Side-chain changes in a minibinder against a PEP-CTERM domain protein

The target is a PEP-CTERM protein-sorting domain-containing protein from Planctomycetota, and the chain used here may be only one domain of it.

Target sequence: MTLRGGTTRMSNGAGIHGVEGVIDLSNHAALLTRFITDSTVSLSDESTLRFYGGDQPVVESTIDLRSFDAVVLFNNETPDDFLLEHLSKFTVFGAPAEEGVNIRVTTFNGVLGAQVQALAVPEPSSVAVYAALSLGLFVRRRRC

The starting design is a minibinder of 68 residues: SDLDNYDSDVDLREGYVNGEKVYVFDLTLTDKNGKKYTKDVYLSEKEYYSSHEVVFLKLEDLADEIEQ

Modelled complex:
Amino acid sequence: MTLRGGTTRMSNGAGIHGVEGVIDLSNHAALLTRFITDSTVSLSDESTLRFYGGDQPVVESTIDLRSFDAVVLFNNETPDDFLLEHLSKFTVFGAPAEEGVNIRVTTFNGVLGAQVQALAVPEPSSVAVYAALSLGLFVRRRRC
Amino acid sequence: SDLDNYDSDVDLREGYVNGEKVYVFDLTLTDKNGKKYTKDVYLSEKEYYSSHEVVFLKLEDLADEIEQ
């Protein structure tokens, strides 16, 4: 399934029942659902995936963030709940999600929910990597 | 079909036909002018749990009917 625009809402008991499902969201497409099962989801551009249900929103599914402007929203899963229950289900540009490295989780819906996005860092330069490595080596040498 | 040009709403309710449980999906497409198109789709329990794309295929069918 591919959505490149519009808002699609799965209301009440309606959700995404996958059998090796593939879901692609791009442009400004928004998908609002209670849950997703057995699916691979990719978000690009300024697309949105929003979970407005509480119980088991992401089951046997993976979610790939392919842009810095794509967003996943949980109405009723706090950032701590997300980190505990769902972080391992996310990839960022195909790499495993690591909070503070390539993915950021903030509050949404007051303190009840979570907003999940690819971490927008300044374009990493070889300088930033070499600076971190050099600082580590420099600190070791000075301490010893 | 081109769902990209619509806002879609899919509402689920349960029903019974001849004593057999069915899932009833009330589909609504809203075009860019705000005109709404509705359709009810009945799925057996087996159909509902067999593929996530069934509901989206029905939405696409509705979009195709509008665009003919």

The site includes the target's strand from Thr7 to Ser11, the glycine-rich loop from Asn12 to Val19, and nearby residues such as Met1 and Ile23. The binder's first strand pairs with that target strand, while its first and second helices meet the loop around His17. Every structure and binding outcome described here comes from computational prediction, and none is measured. Each variant is built on, and compared with, the best design so far, called the working design.

1. The first variant changes tyrosine 6 to histidine and aspartate 7 to leucine. The binder's Tyr6, in a loop, only grazes the target, while Asp7, in the first strand, hydrogen-bonds to the backbone of target Thr7. With these changes, predicted binding weakens sharply, and no reliable pose emerges. Leucine's side chain cannot hydrogen-bond, which may contribute.

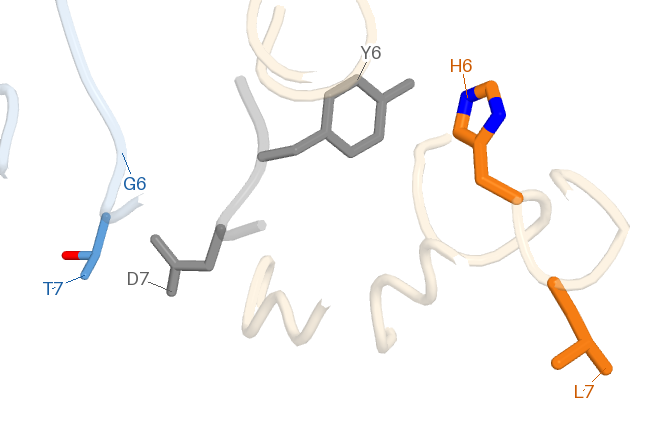
Tyrosine 6 to histidine and aspartate 7 to leucine, overlaid on the earlier pose, with old side chains gray, new ones orange and target Gly6 and Thr7 blue. Each close-up shows one of several predicted models, with close polar atoms joined by dashes; the text counts only contacts that most of the models share.

2. Tyrosine 48 changes to methionine and tyrosine 49 to leucine. Both first-helix tyrosines pack against target His17, and Tyr48 also hydrogen-bonds to it. In this variant, the modelled interaction is weakened, and the binder's placement is uncertain. Flat aromatic rings may suit the histidine better than aliphatic chains do.

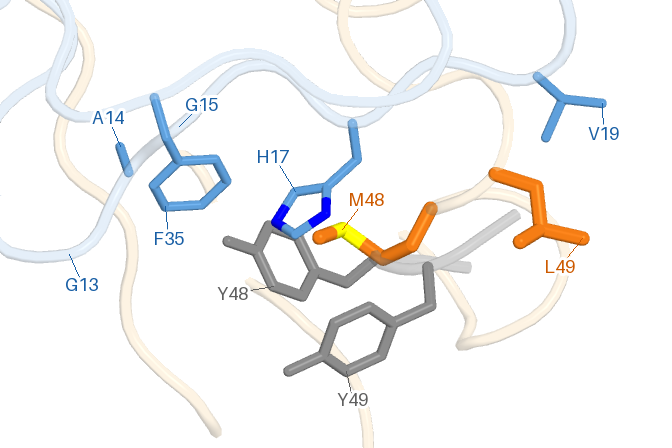
Tyrosine 48 to methionine and tyrosine 49 to leucine, near target Gly15, His17 and Val19.

3. Aspartate 9 changes to glutamate and tyrosine 49 to tryptophan. The aspartate hydrogen-bonds to target Ser11, and the tyrosine rests on target His17. The predicted effect on binding is about neutral. Both contacts persist, plausibly because the carboxylate and the aromatic character are conserved. The starting design remains the working design.

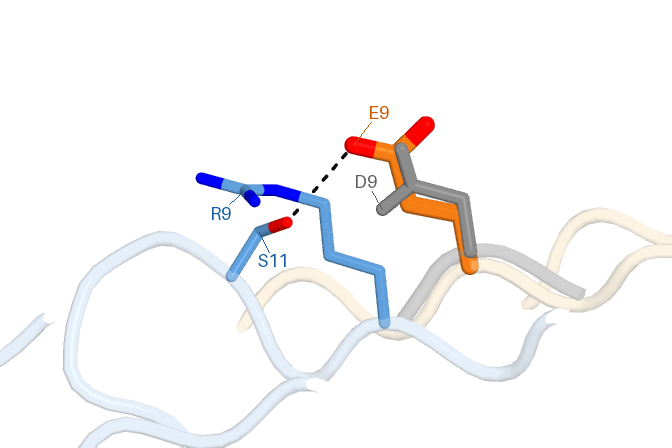
Aspartate 9 to glutamate, beside target Arg9 and Ser11.

4. Serine 50 changes to asparagine and histidine 52 to leucine. Ser50, between the helices, only brushes target Val19. His52, in the second helix, packs against the target's Ile16, His17, Gly18, Gly21 and Ile23. This variant looks, in the model, like a far better binder and becomes the working design. Asn50 packs against Val19, while Leu52 trades packing on His17 for Met1 and keeps its backbone bond to His17. The binder's Ser51 and Leu12 gain backbone bonds to target His17 and Asn12, respectively. Leucine probably suits this largely nonpolar patch better than histidine, although the two changes share the credit.

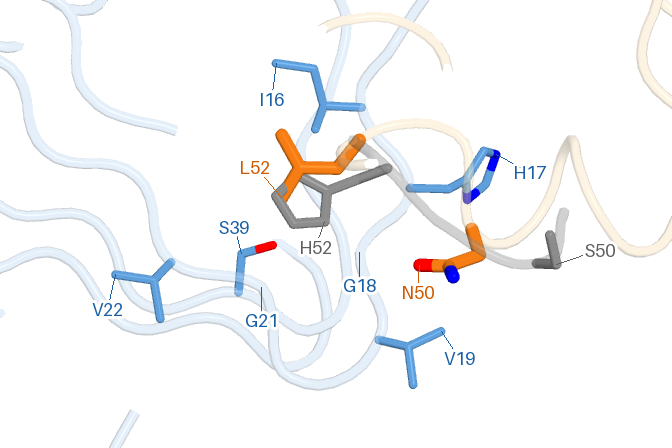
Serine 50 to asparagine and histidine 52 to leucine, with target Ile16, His17, Gly18, Val19 and Gly21.

5. Serine 51 changes to glutamine and leucine 52 to glutamate. Ser51 hydrogen-bonds to the backbone of target His17, and Leu52 occupies the nonpolar patch. With this pair, computed binding weakens greatly. Gln51 reaches the backbone of target Gly15. Glu52 bonds to the backbone of target Met1 but no longer packs on Met1, Gly18 or Gly21. Placing a charge among nonpolar residues probably costs more than the new bonds return.

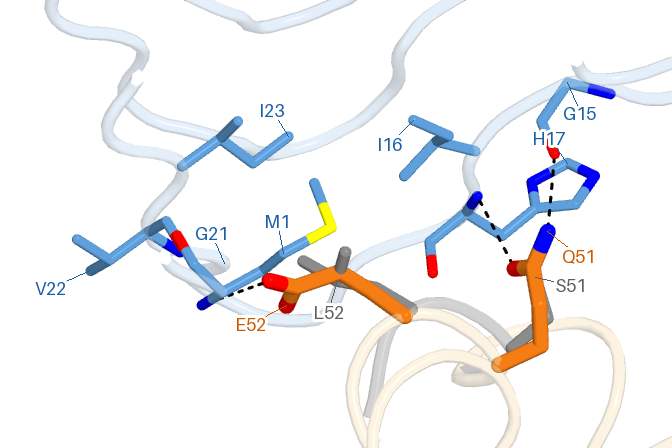
Serine 51 to glutamine and leucine 52 to glutamate, among target Met1, Gly15, Ile16, His17 and Ile23.

6. Aspartate 7 changes to threonine and valine 10 to tyrosine. Asp7 bonds to the backbone of target Thr7, while Val10 pairs with the target's Arg9 and Ser11 backbones and packs on Met10. The predicted interaction is much weakened, with no dependable pose. Tyrosine may be too bulky beside Met10, though losing the aspartate could also be responsible.

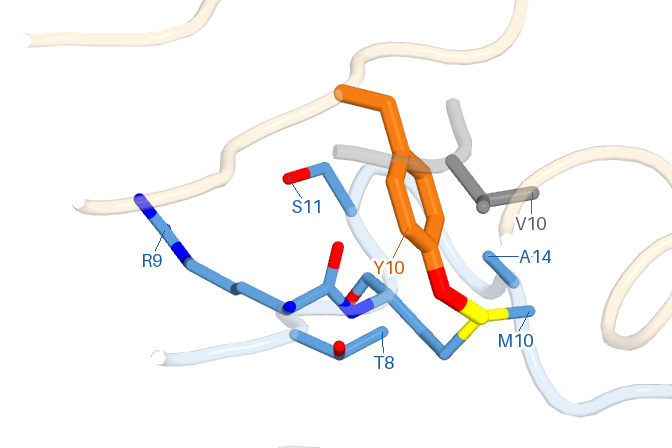
Valine 10 to tyrosine, against target Thr8, Arg9, Met10 and Ser11.

7. Serine 51 changes to arginine and leucine 52 to phenylalanine, replacing residues that both hydrogen-bond to the backbone of target His17. The effect on modelled binding is a large reduction. Those bonds disappear, Arg51 hardly reaches the target, and Phe52 leaves the target's Met1 and Ile23 for Val19 and Phe35. The binder's Leu12 and Tyr48 also lose contacts, suggesting that the larger side chains unseat the helix.

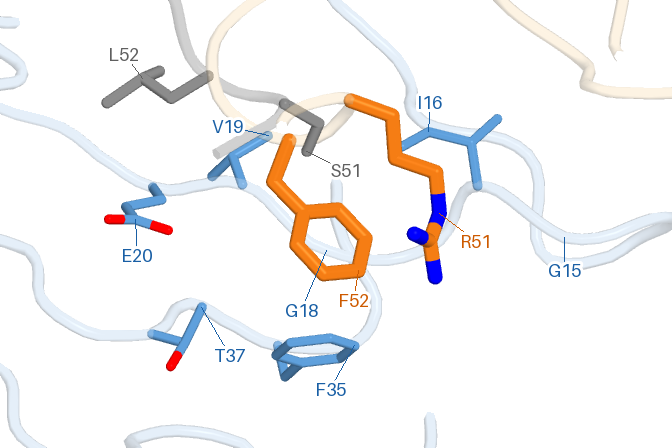
Serine 51 to arginine and leucine 52 to phenylalanine, near target Ile16, Gly18, Val19 and Phe35.

8. Serine 8 changes to tyrosine and serine 51 to lysine. Ser8 pairs with the target's Thr7 and Arg9 backbones and packs on Thr8, while Ser51 bonds to target His17. The variant is predicted to be a far worse binder, and its pose is unresolved. Lysine may fit poorly where serine meets the target's backbone, but the tyrosine's part cannot be separated.

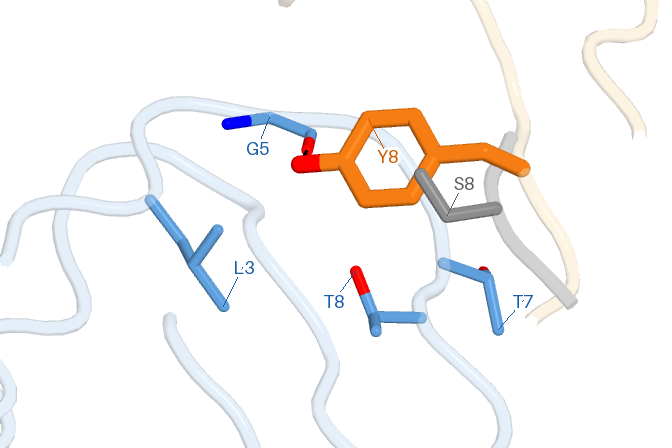
Serine 8 to tyrosine, near target Leu3, Gly5, Thr7 and Thr8.

9. Aspartate 4 changes to tyrosine and serine 51 to tyrosine. Asp4, in the opening loop, packs on target Arg4 and bonds to its backbone, and Ser51 bonds to target His17. With both changes, expected binding drops steeply. Tyr4 packs on the target's Arg4 and Gly5 without the hydrogen bond. Tyr51 bonds to target Gly15 and His17, but the backbone-to-backbone link to His17 is lost, as is the packing of the binder's Tyr48 there. The rings appear to add surface at the expense of well-placed bonds.

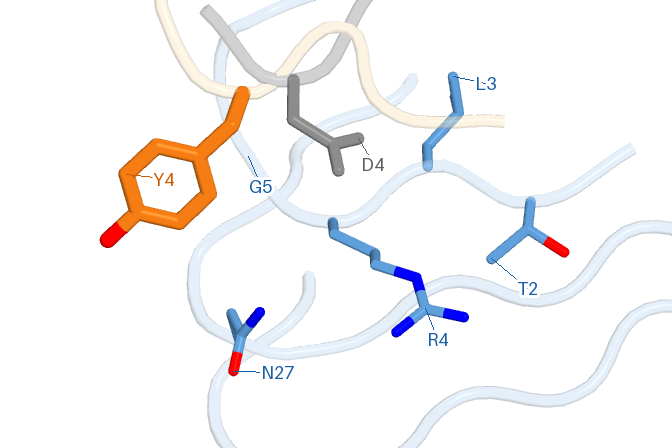
Aspartate 4 to tyrosine, beside target Leu3, Arg4 and Gly5.

10. Asparagine 50 changes to arginine and leucine 52 to phenylalanine. Asn50 lies against target Val19, and Leu52 fills the patch around target Ile16. In this variant, the computed interaction is weakened. Arg50 still touches Val19, and Phe52 keeps most of leucine's partners, but the binder's Ser51 and Leu12 lose the backbone bonds gained in variant 4. The ring may hold the helix slightly out of place.

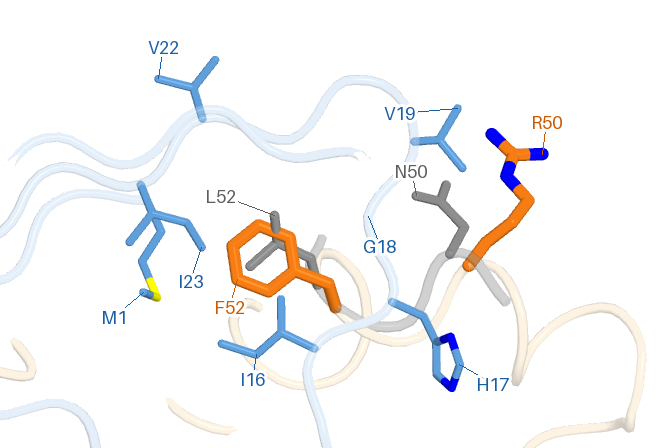
Asparagine 50 to arginine and leucine 52 to phenylalanine, with target Met1, Ile16, His17, Val19 and Ile23.

11. Leucine 3 changes to isoleucine and leucine 57 to glycine. The binder's Leu3 packs against the target's own Leu3, whereas Leu57, in the second helix, has no lasting target contact. The predicted effect is an improvement, and both changes enter the working design. Ile3 keeps the same partner, and the binder's Phe56 packs on target Met10, as it did in the starting design. Glycine may let the helix settle differently, but the contacts say little about the cause.

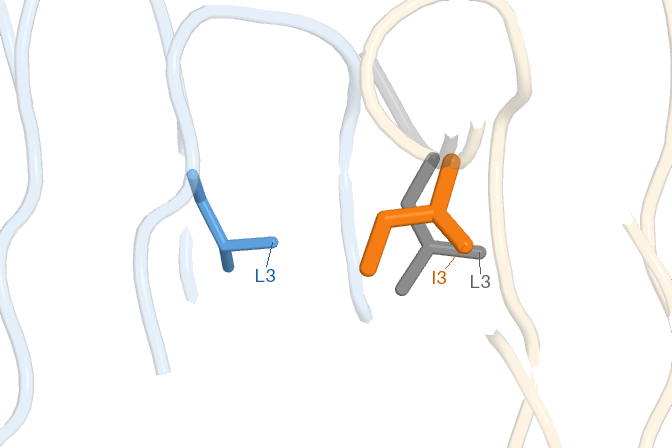
Leucine 3 to isoleucine, against target Leu3.

12. Aspartate 4 changes to tyrosine and leucine 12 to valine. Asp4 bonds to target Arg4, while Leu12, in the first strand, bonds through its backbone to target Ser11 and Asn12 and packs on Ala14. This variant looks much worse in the prediction. Both new side chains still pack, but the bonds to Arg4 and Ser11 are gone, which may loosen both ends of the paired strand.

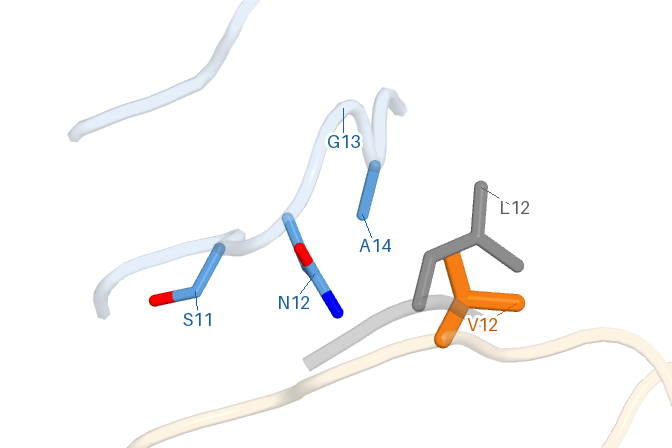
Leucine 12 to valine, near target Ser11, Asn12, Gly13 and Ala14.

13. Valine 10 changes to aspartate and aspartate 11 to glutamate. Val10 pairs with the target strand and packs on Met10, while Asp11 packs on target Ser11 and bonds to Asn12. With these changes, modelled binding weakens severely. The binder shifts, both new residues scarcely reach the target, and strand contacts are lost from binder positions 8 to 12. A carboxylate facing methionine is the likelier cause, since it offers no nonpolar packing and aspartate favors strands less than valine does.

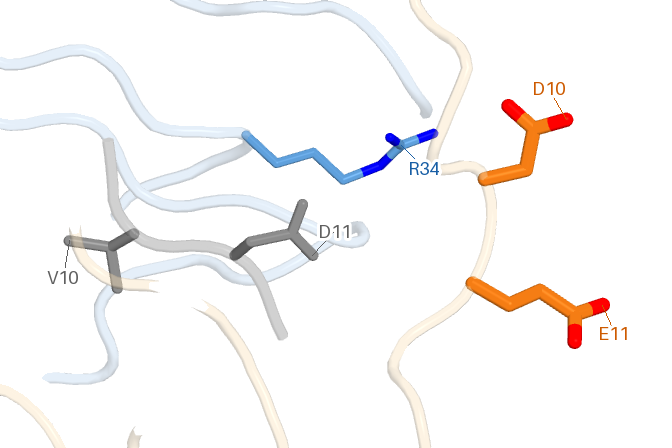
Valine 10 to aspartate and aspartate 11 to glutamate, with the old binder overlaid on the new pose and target Arg34 drawn.

14. Aspartate 2 changes to lysine and serine 8 to arginine. Asp2 makes no consistent target contact, and Ser8 sits in the paired strand against target Thr8. The predicted interaction is strengthened, and this variant becomes the working design. Arg8 preserves the pairing and adds hydrogen bonds to the target's Thr8 and Gly5 backbone, although the binder's Asp9 releases target Ser11. Arginine's reach and hydrogen-bond donors plausibly explain the gain, but Lys2, still without steady contact, may help indirectly.

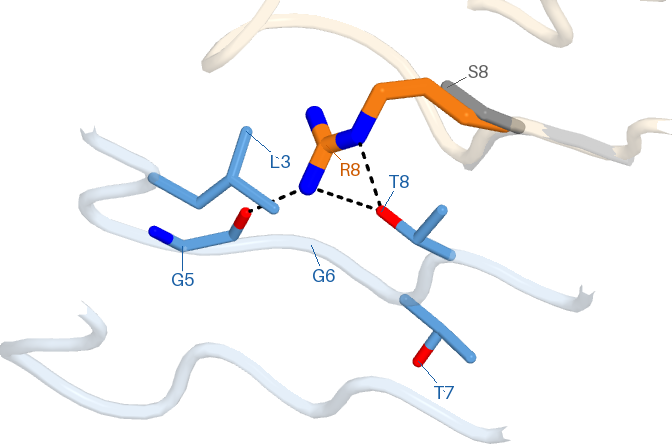
Serine 8 to arginine, with target Leu3, Gly5, Gly6, Thr7 and Thr8.

15. Aspartate 9 changes to proline and tyrosine 48 to leucine. Asp9 now only skims target Arg9, and Tyr48 packs on target His17. The computed effect is a large reduction, and no trustworthy pose is found. Proline lacks a backbone amide hydrogen and may distort the strand, while leucine removes a ring from His17, as happens in variant 2.

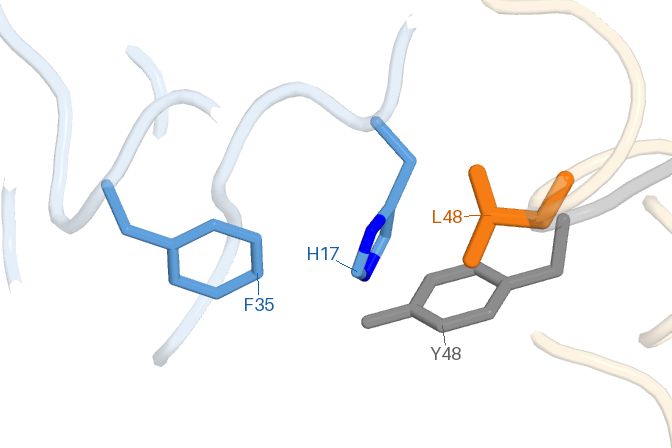
Tyrosine 48 to leucine, overlaid on the earlier pose near target His17 and Phe35.

16. Aspartate 4 changes to threonine and leucine 12 to lysine. Asp4 bonds to target Arg4, and Leu12 contacts target Ser11, Asn12 and Ala14. The variant is expected to bind less well than the working design. Thr4 and Lys12 keep their packing but lose the bonds to Arg4 and Asn12, respectively. The binder's Arg8 gains contacts with target Leu3 and Gly6, apparently without making up the loss.

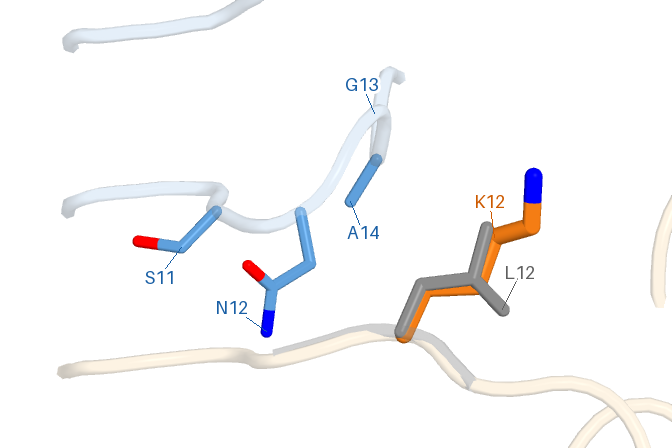
Leucine 12 to lysine, beside target Ser11, Asn12, Gly13 and Ala14.

17. Leucine 12 changes to phenylalanine and serine 51 to glutamine. Leu12 rests on target Ala14 and bonds to Ser11 and Asn12, and Ser51 bonds to target His17. With this pair, predicted binding weakens. Phe12 loses the Ser11 bond. Gln51 gains contacts with target Gly15 and Ile16 but gives up serine's side-chain bond to the His17 backbone. The original bonds may be worth more than the added contact.

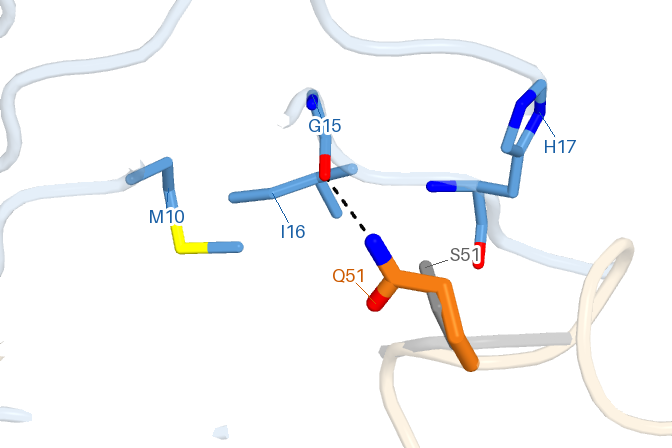
Serine 51 to glutamine, with target Met10, Gly15, Ile16 and His17.

18. Leucine 52 changes to tyrosine and phenylalanine 56 to asparagine. Leu52 fills the nonpolar patch, and Phe56, a helical turn away, covers the target's Met1, Thr8 and Met10. In this variant, the modelled interaction is greatly weakened. Tyr52 adds bonds to the target's Met1 and Val22 backbones, but Asn56 touches only Met1, and the binder's Ile3 leaves target Leu3. Lost hydrophobic packing probably outweighs the new bonds.

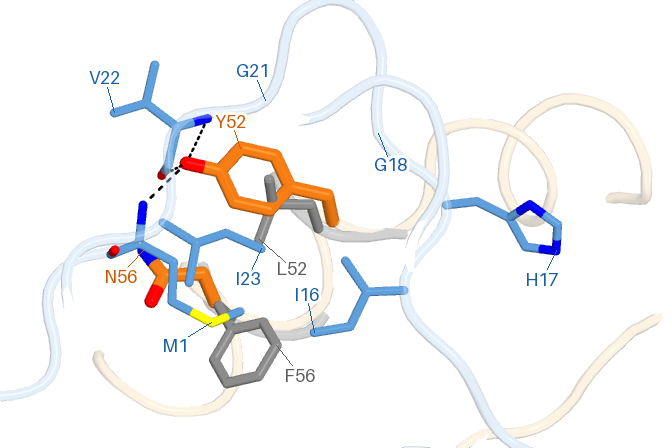
Leucine 52 to tyrosine and phenylalanine 56 to asparagine, among target Met1, Ile16, Gly21, Val22 and Ile23.

The best design overall is variant 14, which also carries the changes of variants 4 and 11. It is predicted to bind far better than the starting design, and its interface is modelled with confidence.

Final sequence: SKIDNYDRDVDLREGYVNGEKVYVFDLTLTDKNGKKYTKDVYLSEKEYYNSLEVVFGKLEDLADEIEQ

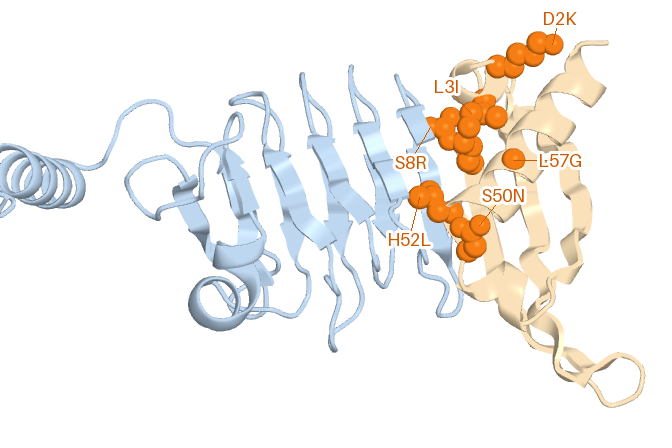
The whole final complex, with the target pale blue, the binder pale orange and the side chains that differ from the start as orange spheres.

For this target, the predictions favor a binder that pairs a strand with target residues Thr7 to Ser11 and sets a helix against the His17 loop. Along the strand and the loop before it, they favor isoleucine at binder position 3, aspartates at 4 and 7 to bond to the target's backbone, and arginine at 8 to reach target Gly5 and Thr8. A compact nonpolar valine at 10 faces target Met10, followed by aspartate at 11 and leucine at 12. In the helical part, they favor aromatic rings at 48 and 49 against target His17, asparagine at 50, a small serine at 51, and leucine at 52 with phenylalanine at 56 over the nonpolar surface.

The predictions disfavor negative charge at 10 or 52, aromatic bulk at those positions, long side chains at 51, proline in the strand and a small polar residue at 56. Because every variant combines two changes, these preferences remain inferences, and those seen repeatedly, at 4, 12, 51 and 52, have the most support. Added contacts generally fail to improve predicted binding when they come at the cost of backbone hydrogen bonds or existing hydrophobic packing.